The target was a FadR family transcriptional regulator from Actinomycetes, possibly a single domain of it: MSAQQTGDGVRMPFPAGDTSPFQRTSAVSAVARRLLAELTSGGFASGTRLPAERELAATLQVSRSTLREAMAALDLLGIIEIRPGSGSYLRQPSTELLSQALQWGLMLGEPGTQDLVEIREHLEVLAARLAADRADAAGLDRLGAIVARMRTAGSVETFVQADLDFHLEVAALAGNTVLADLLRGVRSLLLAWFDRTLRVEGTMAATLREHEAVHEAIRDGDPDRAERSMQALMDAADLRLAESLGSG

The starting binder was a nanobody (VHH): QVQLQESGGGLVQAGGSLRLSCAASGRTDSIKVMGWFRQAPGKEREFVAAIRWSGGGTYDADSVKGRFAISRDNAKNTVYLQMNSLKPEDTAVYYCAAAREDPNPKGLLWYIYWGQGTQVTVSS

Modelled complex:
């Protein structure tokens, strides 16, 4: 229900009028979406300087105030960088836009750590299943090489890096770029949190066997087994983490 | 520092033709792309056609492909839009525009020089 245009004793929940803050916010959102669409359609290099704010406002037929607010929103999203006195610049094409949105959710208190762990587990299981259907010979070779690095790791640090590479490679072999981006983002948010579980003494051999089971299922092209094996890997990691936290 | 002047608009019956012209003056050595946009009442500006100043590559919106042709005369710093088989849906103010950079000839953002516009009205 739109706000009352003019009021004379009876008030709607929102202010009426063309210059109300809510109407300007709606116009700002439209301009931000327009800018986003233009900036994401063209394959522009990171660091490309945008035209001056005055020029952009004229081009888009909006007030400078509306444009400035829209540009601030894109700056906050990490799409552009506003450098006071110097101008505005396109940031790297964002392979991390999704991770940034998730960081926003965490900073605002929306998803707790447990919720992020839960969704990560479902995404990893889906990725393993898809990889079993879609991995090519080169991808299977790369995954096997990562497992070999885990097997021959001489330190916890080397083992942890190979573990991270394993999950990233499975996500890549799933052949769904949105899934890979989501997993990269969630992993980034949880990296320090999960690092402790991989450092628990005595877990590397068990963790290796769990990863080998997933690798074998993917190599054999068996999506159901890949799904079950990754679920088992996730369940075992959860149990180790719970025992680690509870043993204090 | 670049001024653009459109001409050639007017009233025409459906199926007819018009040719728009846009003369550029001022610091025209900085122009990389020239193009045409249009704006119908109540709608946002939409891309119509563009031509690269160097190399001559042309770009058309799908809605006008096969009907409109953009061309240029570099000696006169002028671009033309030949509009054939006009439809009532082509009714709009047509704007000439120019960009100093060429990151996306179909994209609006880098067109920073604009003409005043010329009305094209196609009656049924």

The site comprised helical stretches of the target, around Arg34 to Ser41 and Glu55 to Leu60, and neighbouring loops carrying Phe44, Thr48 to Pro51 and Gln61. It offered a hydrophobic surface accompanied by the charges of Arg34, Glu38 and Glu55. The nanobody engaged it mainly through CDR3, with additional contacts from framework residues Glu44 and Trp114.

Numbering is sequential along each chain rather than by an antibody scheme, and every residue mentioned from 100 upward belongs to the nanobody. Each step was compared with the parent, the best design up to that point. All structures and binding effects here were computed, and none was measured.

## Step 1: Pro103Tyr + Ile112Val

These CDR3 replacements together were predicted to improve binding. Pro103 had touched the target's Phe44, and the larger tyrosine kept that contact while reaching Thr48 too. Valine preserved the contacts of Ile112 with the target's Pro51 and Glu55. The wider aromatic surface may have helped, but neither replacement was tested alone. Both were carried forward.

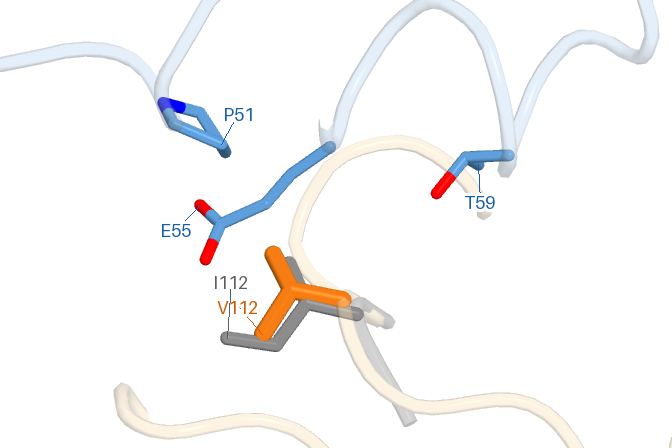
Ile112Val beside Pro51, Glu55 and Thr59, with the old side chain in gray, the new one in orange and target residues in blue. Throughout, dashed lines are the polar contacts of just the one model drawn; the text follows the consensus of the predictions, so the two can differ.

## Step 2: Arg100Ser + Leu108His

This CDR3 pair was predicted to impair binding severely. In the parent, Arg100 formed a salt bridge with the target's Glu55, while Leu108 lay against Thr59 and hydrogen-bonded to Glu38 through its own backbone. The variant could not be placed reliably on the target. Serine cannot form that salt bridge and histidine is more polar than leucine, so either could have been responsible.

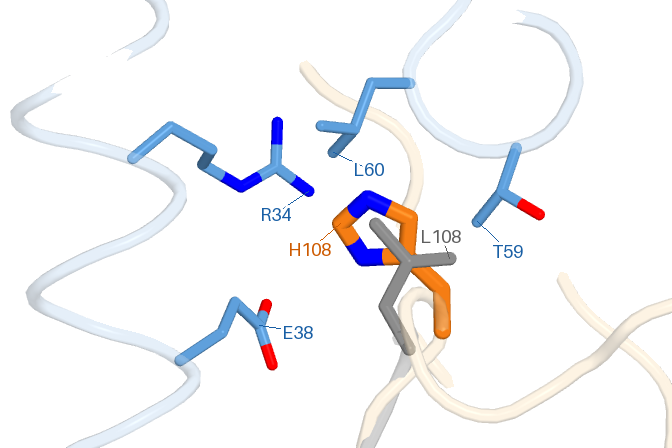
Leu108His laid onto the parent's pose, near the target's Arg34, Glu38, Thr59 and Leu60.

## Step 3: Asn104Ile + Leu109Arg

A large loss of binding was predicted for these CDR3 replacements, and no dependable complex emerged. Asn104 had rested against the target's Phe44, and Leu109 had nestled among its Leu35, Glu38, Leu39, Leu56 and Leu60. Burying a charge among leucines is usually costly, which made arginine the likelier cause, although the pairing left that unproven.

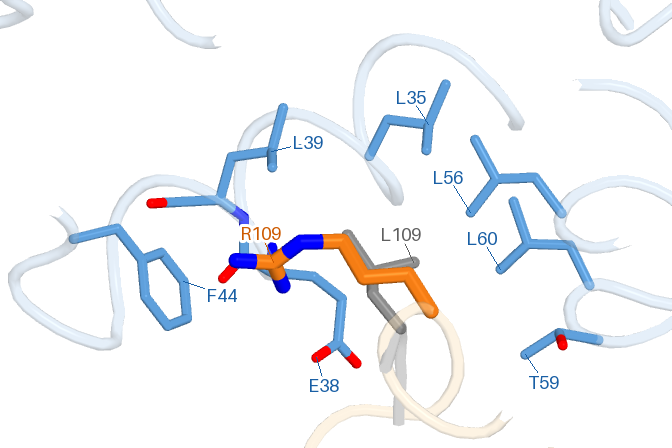
Leu109Arg laid onto the parent's pose, among the target's Leu35, Glu38, Leu39, Leu56 and Leu60.

## Step 4: Asn104Gly

Asn104Gly left predicted binding about the same, and the parent was kept. Glycine had no lasting contact to replace that of asparagine with the target's Phe44. Tyr103 also left the target's Thr48, Leu108 traded its backbone hydrogen bond to Glu38 for packing, and the nanobody's Arg45 lost a hydrogen bond to the target's Thr59 backbone. The tolerance of all this suggested that the asparagine side chain contributed little.

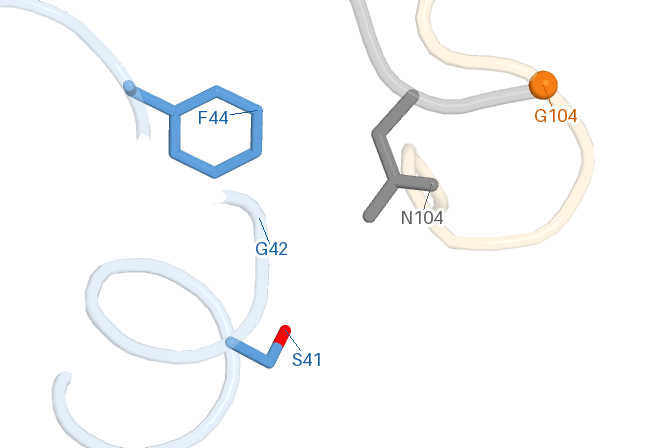
Asn104Gly near the target's Ser41, Gly42 and Phe44.

## Step 5: Leu108Phe

Leu108Phe was predicted to impair binding and was dropped. The ring met the target's Arg34, Glu38 and Leu60, but the leucine's contact with Thr59 and backbone hydrogen bond to Glu38 were gone. The nanobody's framework lost hydrogen bonds as well, from Gln39 to the target's Gln61 and from Arg45 to the Thr59 backbone. The extra bulk may have shifted the nanobody enough to loosen them.

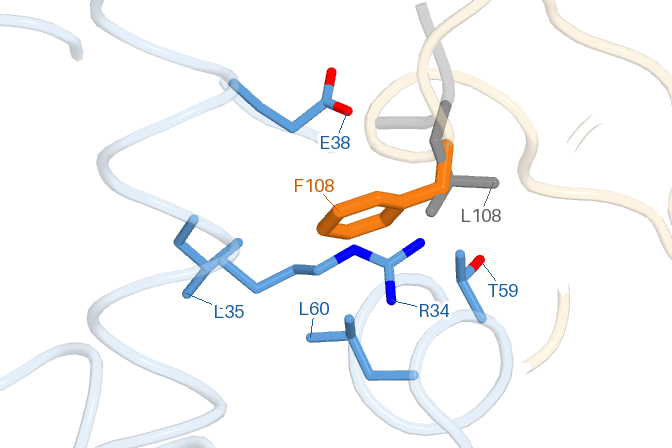
Leu108Phe with the target's Arg34, Leu35, Glu38, Thr59 and Leu60.

## Step 6: Leu108Ile

Leu108Ile was predicted to improve binding and entered the parent. Isoleucine stayed against the target's Thr59 and met Glu38 through packing in place of the backbone hydrogen bond. Since phenylalanine had also lost that bond, the difference between them probably lay in shape, with a leucine-sized, beta-branched side chain fitting better than a ring.

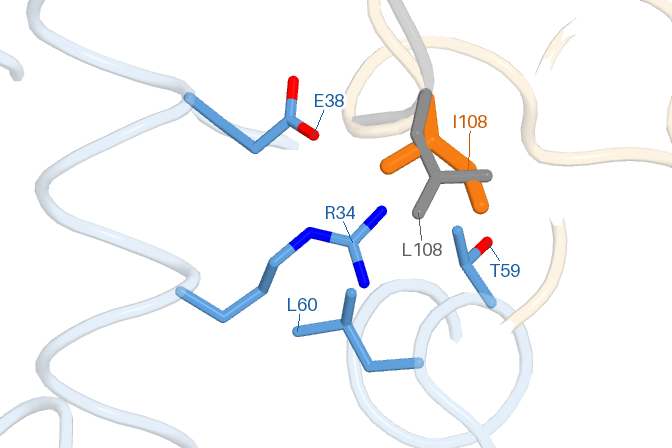
Leu108Ile with the target's Arg34, Glu38, Thr59 and Leu60.

## Step 7: Gly107Val

With Gly107Val in CDR3, binding was predicted to improve. Glycine had only grazed the target's Glu38, whereas valine settled against both Glu38 and Phe44. A small side chain apparently used space that had been empty, and replacing glycine may also have steadied the loop. Val107 was carried forward.

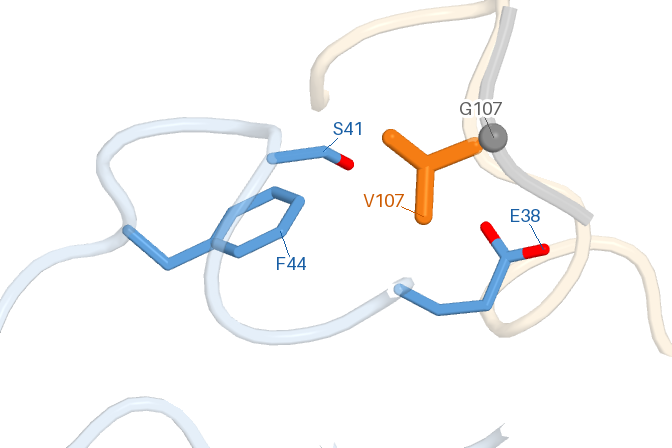
Gly107Val beside the target's Glu38, Ser41 and Phe44.

## Step 8: Val107Ser

Val107Ser made no appreciable difference to predicted binding, so valine stayed. Serine gave up the packing against the target's Glu38 and Phe44 and hydrogen-bonded to Glu38 instead. The two interactions seemed to be of similar worth, implying that a small side chain here could be either polar or nonpolar.

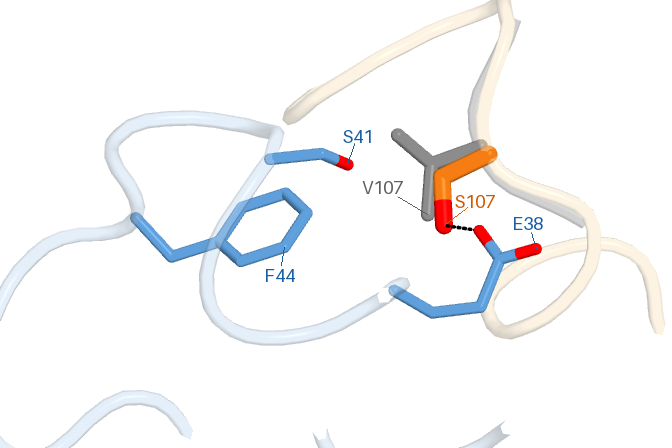
Val107Ser beside the target's Glu38, Ser41 and Phe44.

## Step 9: Asn104Tyr

Predicted binding was essentially unchanged by Asn104Tyr, which was not adopted. Tyrosine lay against the target's Gly42, where asparagine had touched Phe44. With glycine and a large aromatic both tolerated, position 104 looked peripheral to the interface.

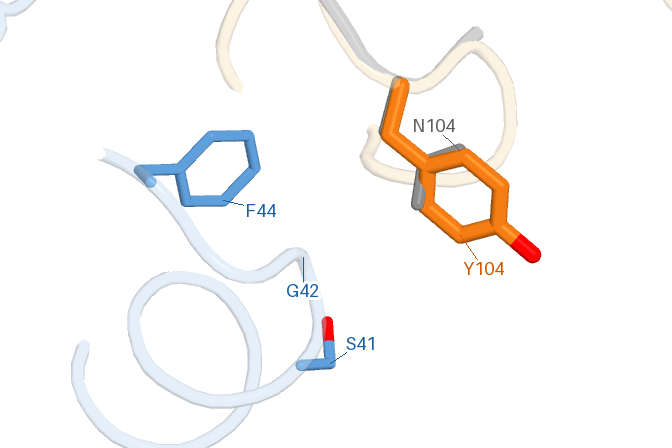
Asn104Tyr near the target's Ser41, Gly42 and Phe44.

## Step 10: Trp110Ile

Trp110Ile, in CDR3, was predicted to impair binding sharply. The tryptophan had spread across the target's Phe44, Thr48, Arg49, Leu50 and Pro51. Isoleucine reached only Phe44, and Asn104 lost its own contact with that residue. Hydrophobicity alone was evidently insufficient, probably because this loop surface needed the breadth of the indole ring.

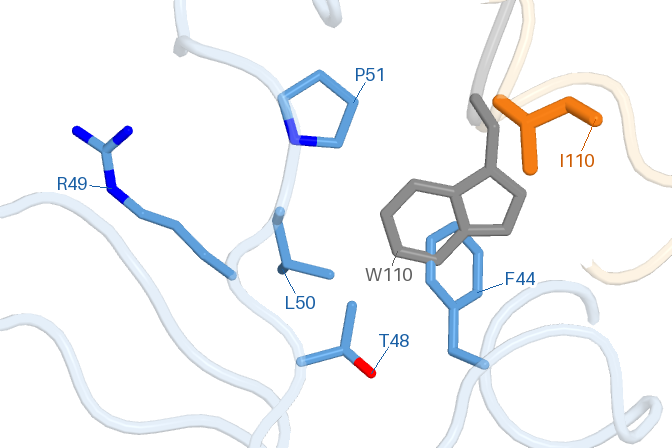
Trp110Ile with the target's Phe44, Thr48, Arg49, Leu50 and Pro51.

## Step 11: Val112Asn

For Val112Asn, the prediction was much weaker binding, with no trustworthy placement on the target. Valine, like the original isoleucine, had sat against the target's Pro51 and Glu55. Asparagine is similar in size to valine, so the likely problem was a polar amide against the proline ring, perhaps along with the loss of beta-branching.

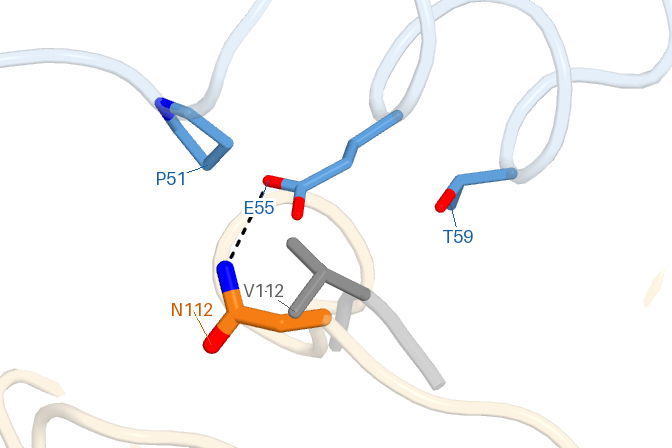
Val112Asn near the target's Pro51, Glu55 and Thr59.

## Step 12: Tyr111Asn

Tyr111Asn, also in CDR3, was predicted to impair binding greatly, and the position of the nanobody became uncertain. Tyr111 had hydrogen-bonded to the target's Thr59 through its own backbone, which asparagine could in principle do too. The contacts therefore did not explain the loss.

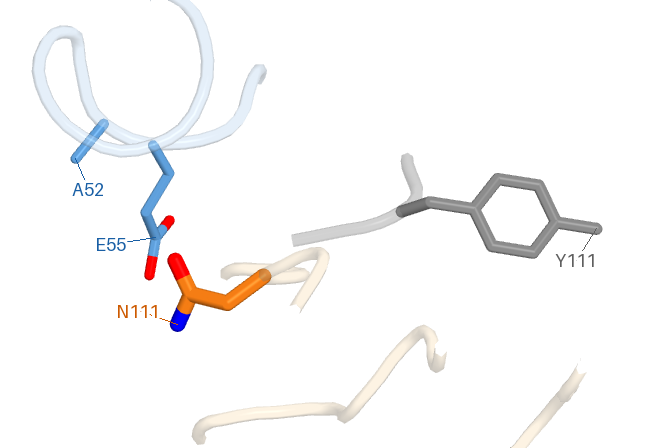
Tyr111Asn laid onto the parent's pose, near the target's Ala52 and Glu55.

## Step 13: Tyr111Leu

Binding was predicted to suffer badly with Tyr111Leu, which gave no credible complex. Leucine likewise retained the backbone groups needed to bond with the target's Thr59. Since neither a polar nor an aliphatic substitute served, the tyrosine ring may have supported the conformation of CDR3, holding its neighbours in place against the target.

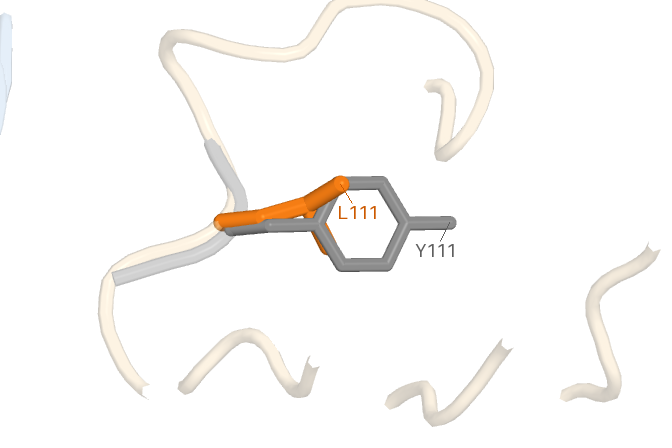
Tyr111Leu laid onto the parent's pose, with no target residue close enough to be drawn.

## Step 14: Trp110Leu

Trp110Leu was predicted to impair binding markedly. Like isoleucine, leucine kept only the target's Phe44 out of the patch the tryptophan had covered. Tyr103 gained a contact with the target's Gly43, and Asn104 left Phe44 to hydrogen-bond with the Gly42 backbone, while the nanobody's Arg45 lost its bond to the target's Ala58 backbone. The new contacts apparently could not make up for uncovering Thr48 to Pro51.

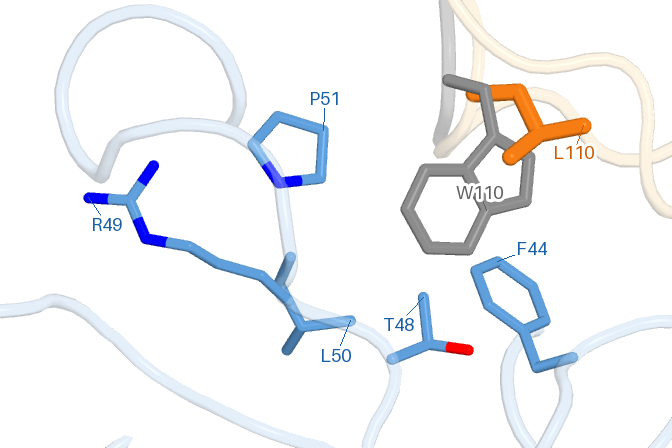
Trp110Leu with the target's Phe44, Thr48, Arg49, Leu50 and Pro51.

## Step 15: Trp110Arg

Trp110Arg brought a steep fall in predicted binding and no well-defined complex. Arginine is long, but it lacks the broad ring that tryptophan had laid over the target's Phe44, Leu50 and Pro51. It would also have brought a positive charge to a largely nonpolar patch beside the target's Arg49. All the substitutes thus pointed to a need for a large aromatic surface.

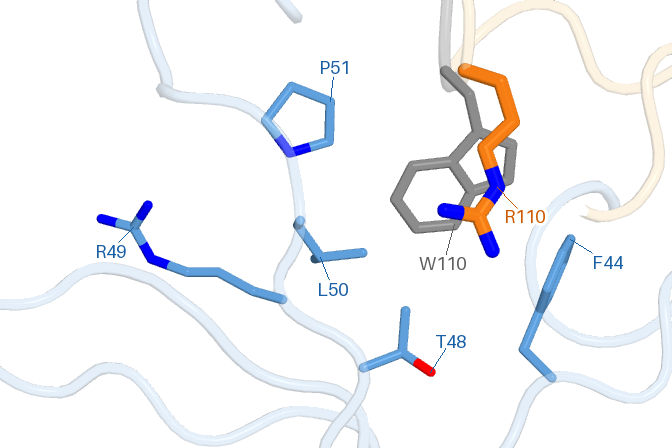
Trp110Arg laid onto the parent's pose, with the target's Phe44, Thr48, Arg49, Leu50 and Pro51.

## Step 16: Val107Pro

Val107Pro was predicted to impair binding substantially. Proline kept the valine's contact with the target's Phe44 but not with Glu38. Ile108 gained a backbone hydrogen bond to Glu38, yet Leu109 lost touch with the target's Leu35 and Leu56, and the nanobody's Arg45 lost its bond to the Ala58 backbone. As valine and serine had both suited this position, proline's constrained backbone probably reshaped the loop and partly unseated Leu109.

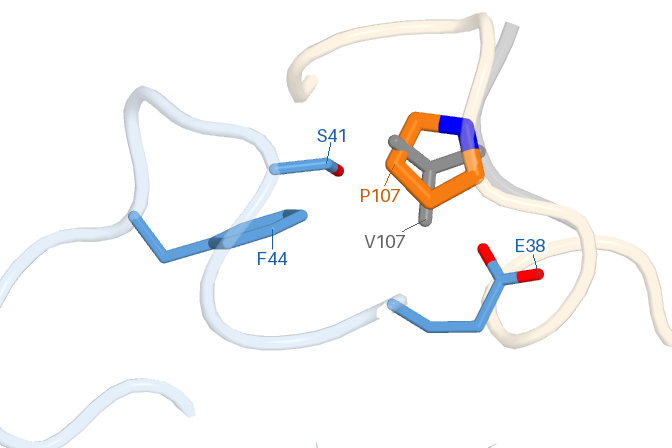
Val107Pro beside the target's Glu38, Ser41 and Phe44.

## Step 17: Arg100Phe + Tyr103Leu

Together these replacements were predicted to impair binding heavily, leaving no convincing arrangement of the two proteins. Phenylalanine could not reproduce the salt bridge from Arg100 to the target's Glu55, and leucine offered less surface than Tyr103 had presented to Phe44 and Thr48. Both variants lacking Arg100 had fared poorly, which hinted that its charge mattered, but each carried another replacement.

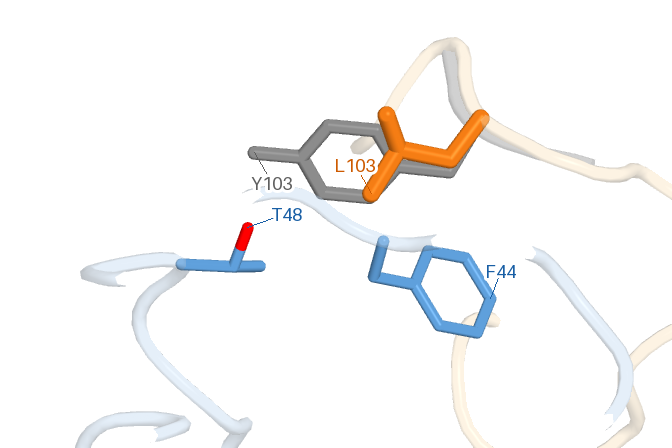
Tyr103Leu laid onto the parent's pose, near the target's Phe44 and Thr48.

## The resulting design

The best design carried Pro103Tyr + Gly107Val + Leu108Ile + Ile112Val. It was predicted to bind far better than the starting nanobody, with moderate confidence in the modelled interface.

Its sequence was: QVQLQESGGGLVQAGGSLRLSCAASGRTDSIKVMGWFRQAPGKEREFVAAIRWSGGGTYDADSVKGRFAISRDNAKNTVYLQMNSLKPEDTAVYYCAAAREDYNPKVILWYVYWGQGTQVTVSS

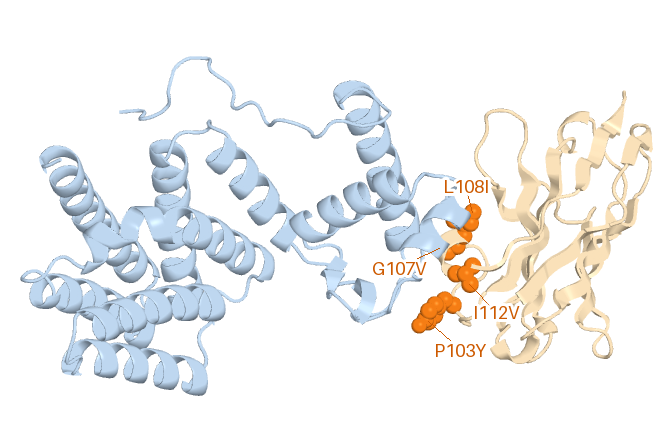
The whole final complex, with the target in pale blue, the nanobody in pale orange and the side chains that differ from the start as orange spheres.

## What this target wants

The predictions favored an interface built on CDR3 positions 107 to 112. The clearest preference was for tryptophan at 110, spanning the target's Phe44 and Thr48 to Pro51. Leu109 occupied the target's leucine cluster and looked worth preserving, although it was never replaced alone. Tyrosine was favored at 111, possibly to support the loop, and a branched aliphatic residue at 112 against the target's Pro51. Isoleucine did best at 108, against Glu38 and Thr59, while 107 suited valine or serine, each engaging Glu38.

Around this core, the favored design kept Arg100 paired with the target's Glu55 and Tyr103 against Phe44 and Thr48, though neither contribution was isolated. Position 104 accepted very different residues. Framework contacts, not tested directly, completed the interface: the nanobody's Gln39 with the target's Gln61, Glu44 with Arg34, Arg45 with the Ala58 and Thr59 backbone, and Trp114 with Thr59.

The predictions argued against proline at 107, phenylalanine at 108, aliphatic residues or arginine at 110, asparagine or leucine at 111, and asparagine at 112. More tentatively, they disfavored placing a charge at 109 or removing the one at 100.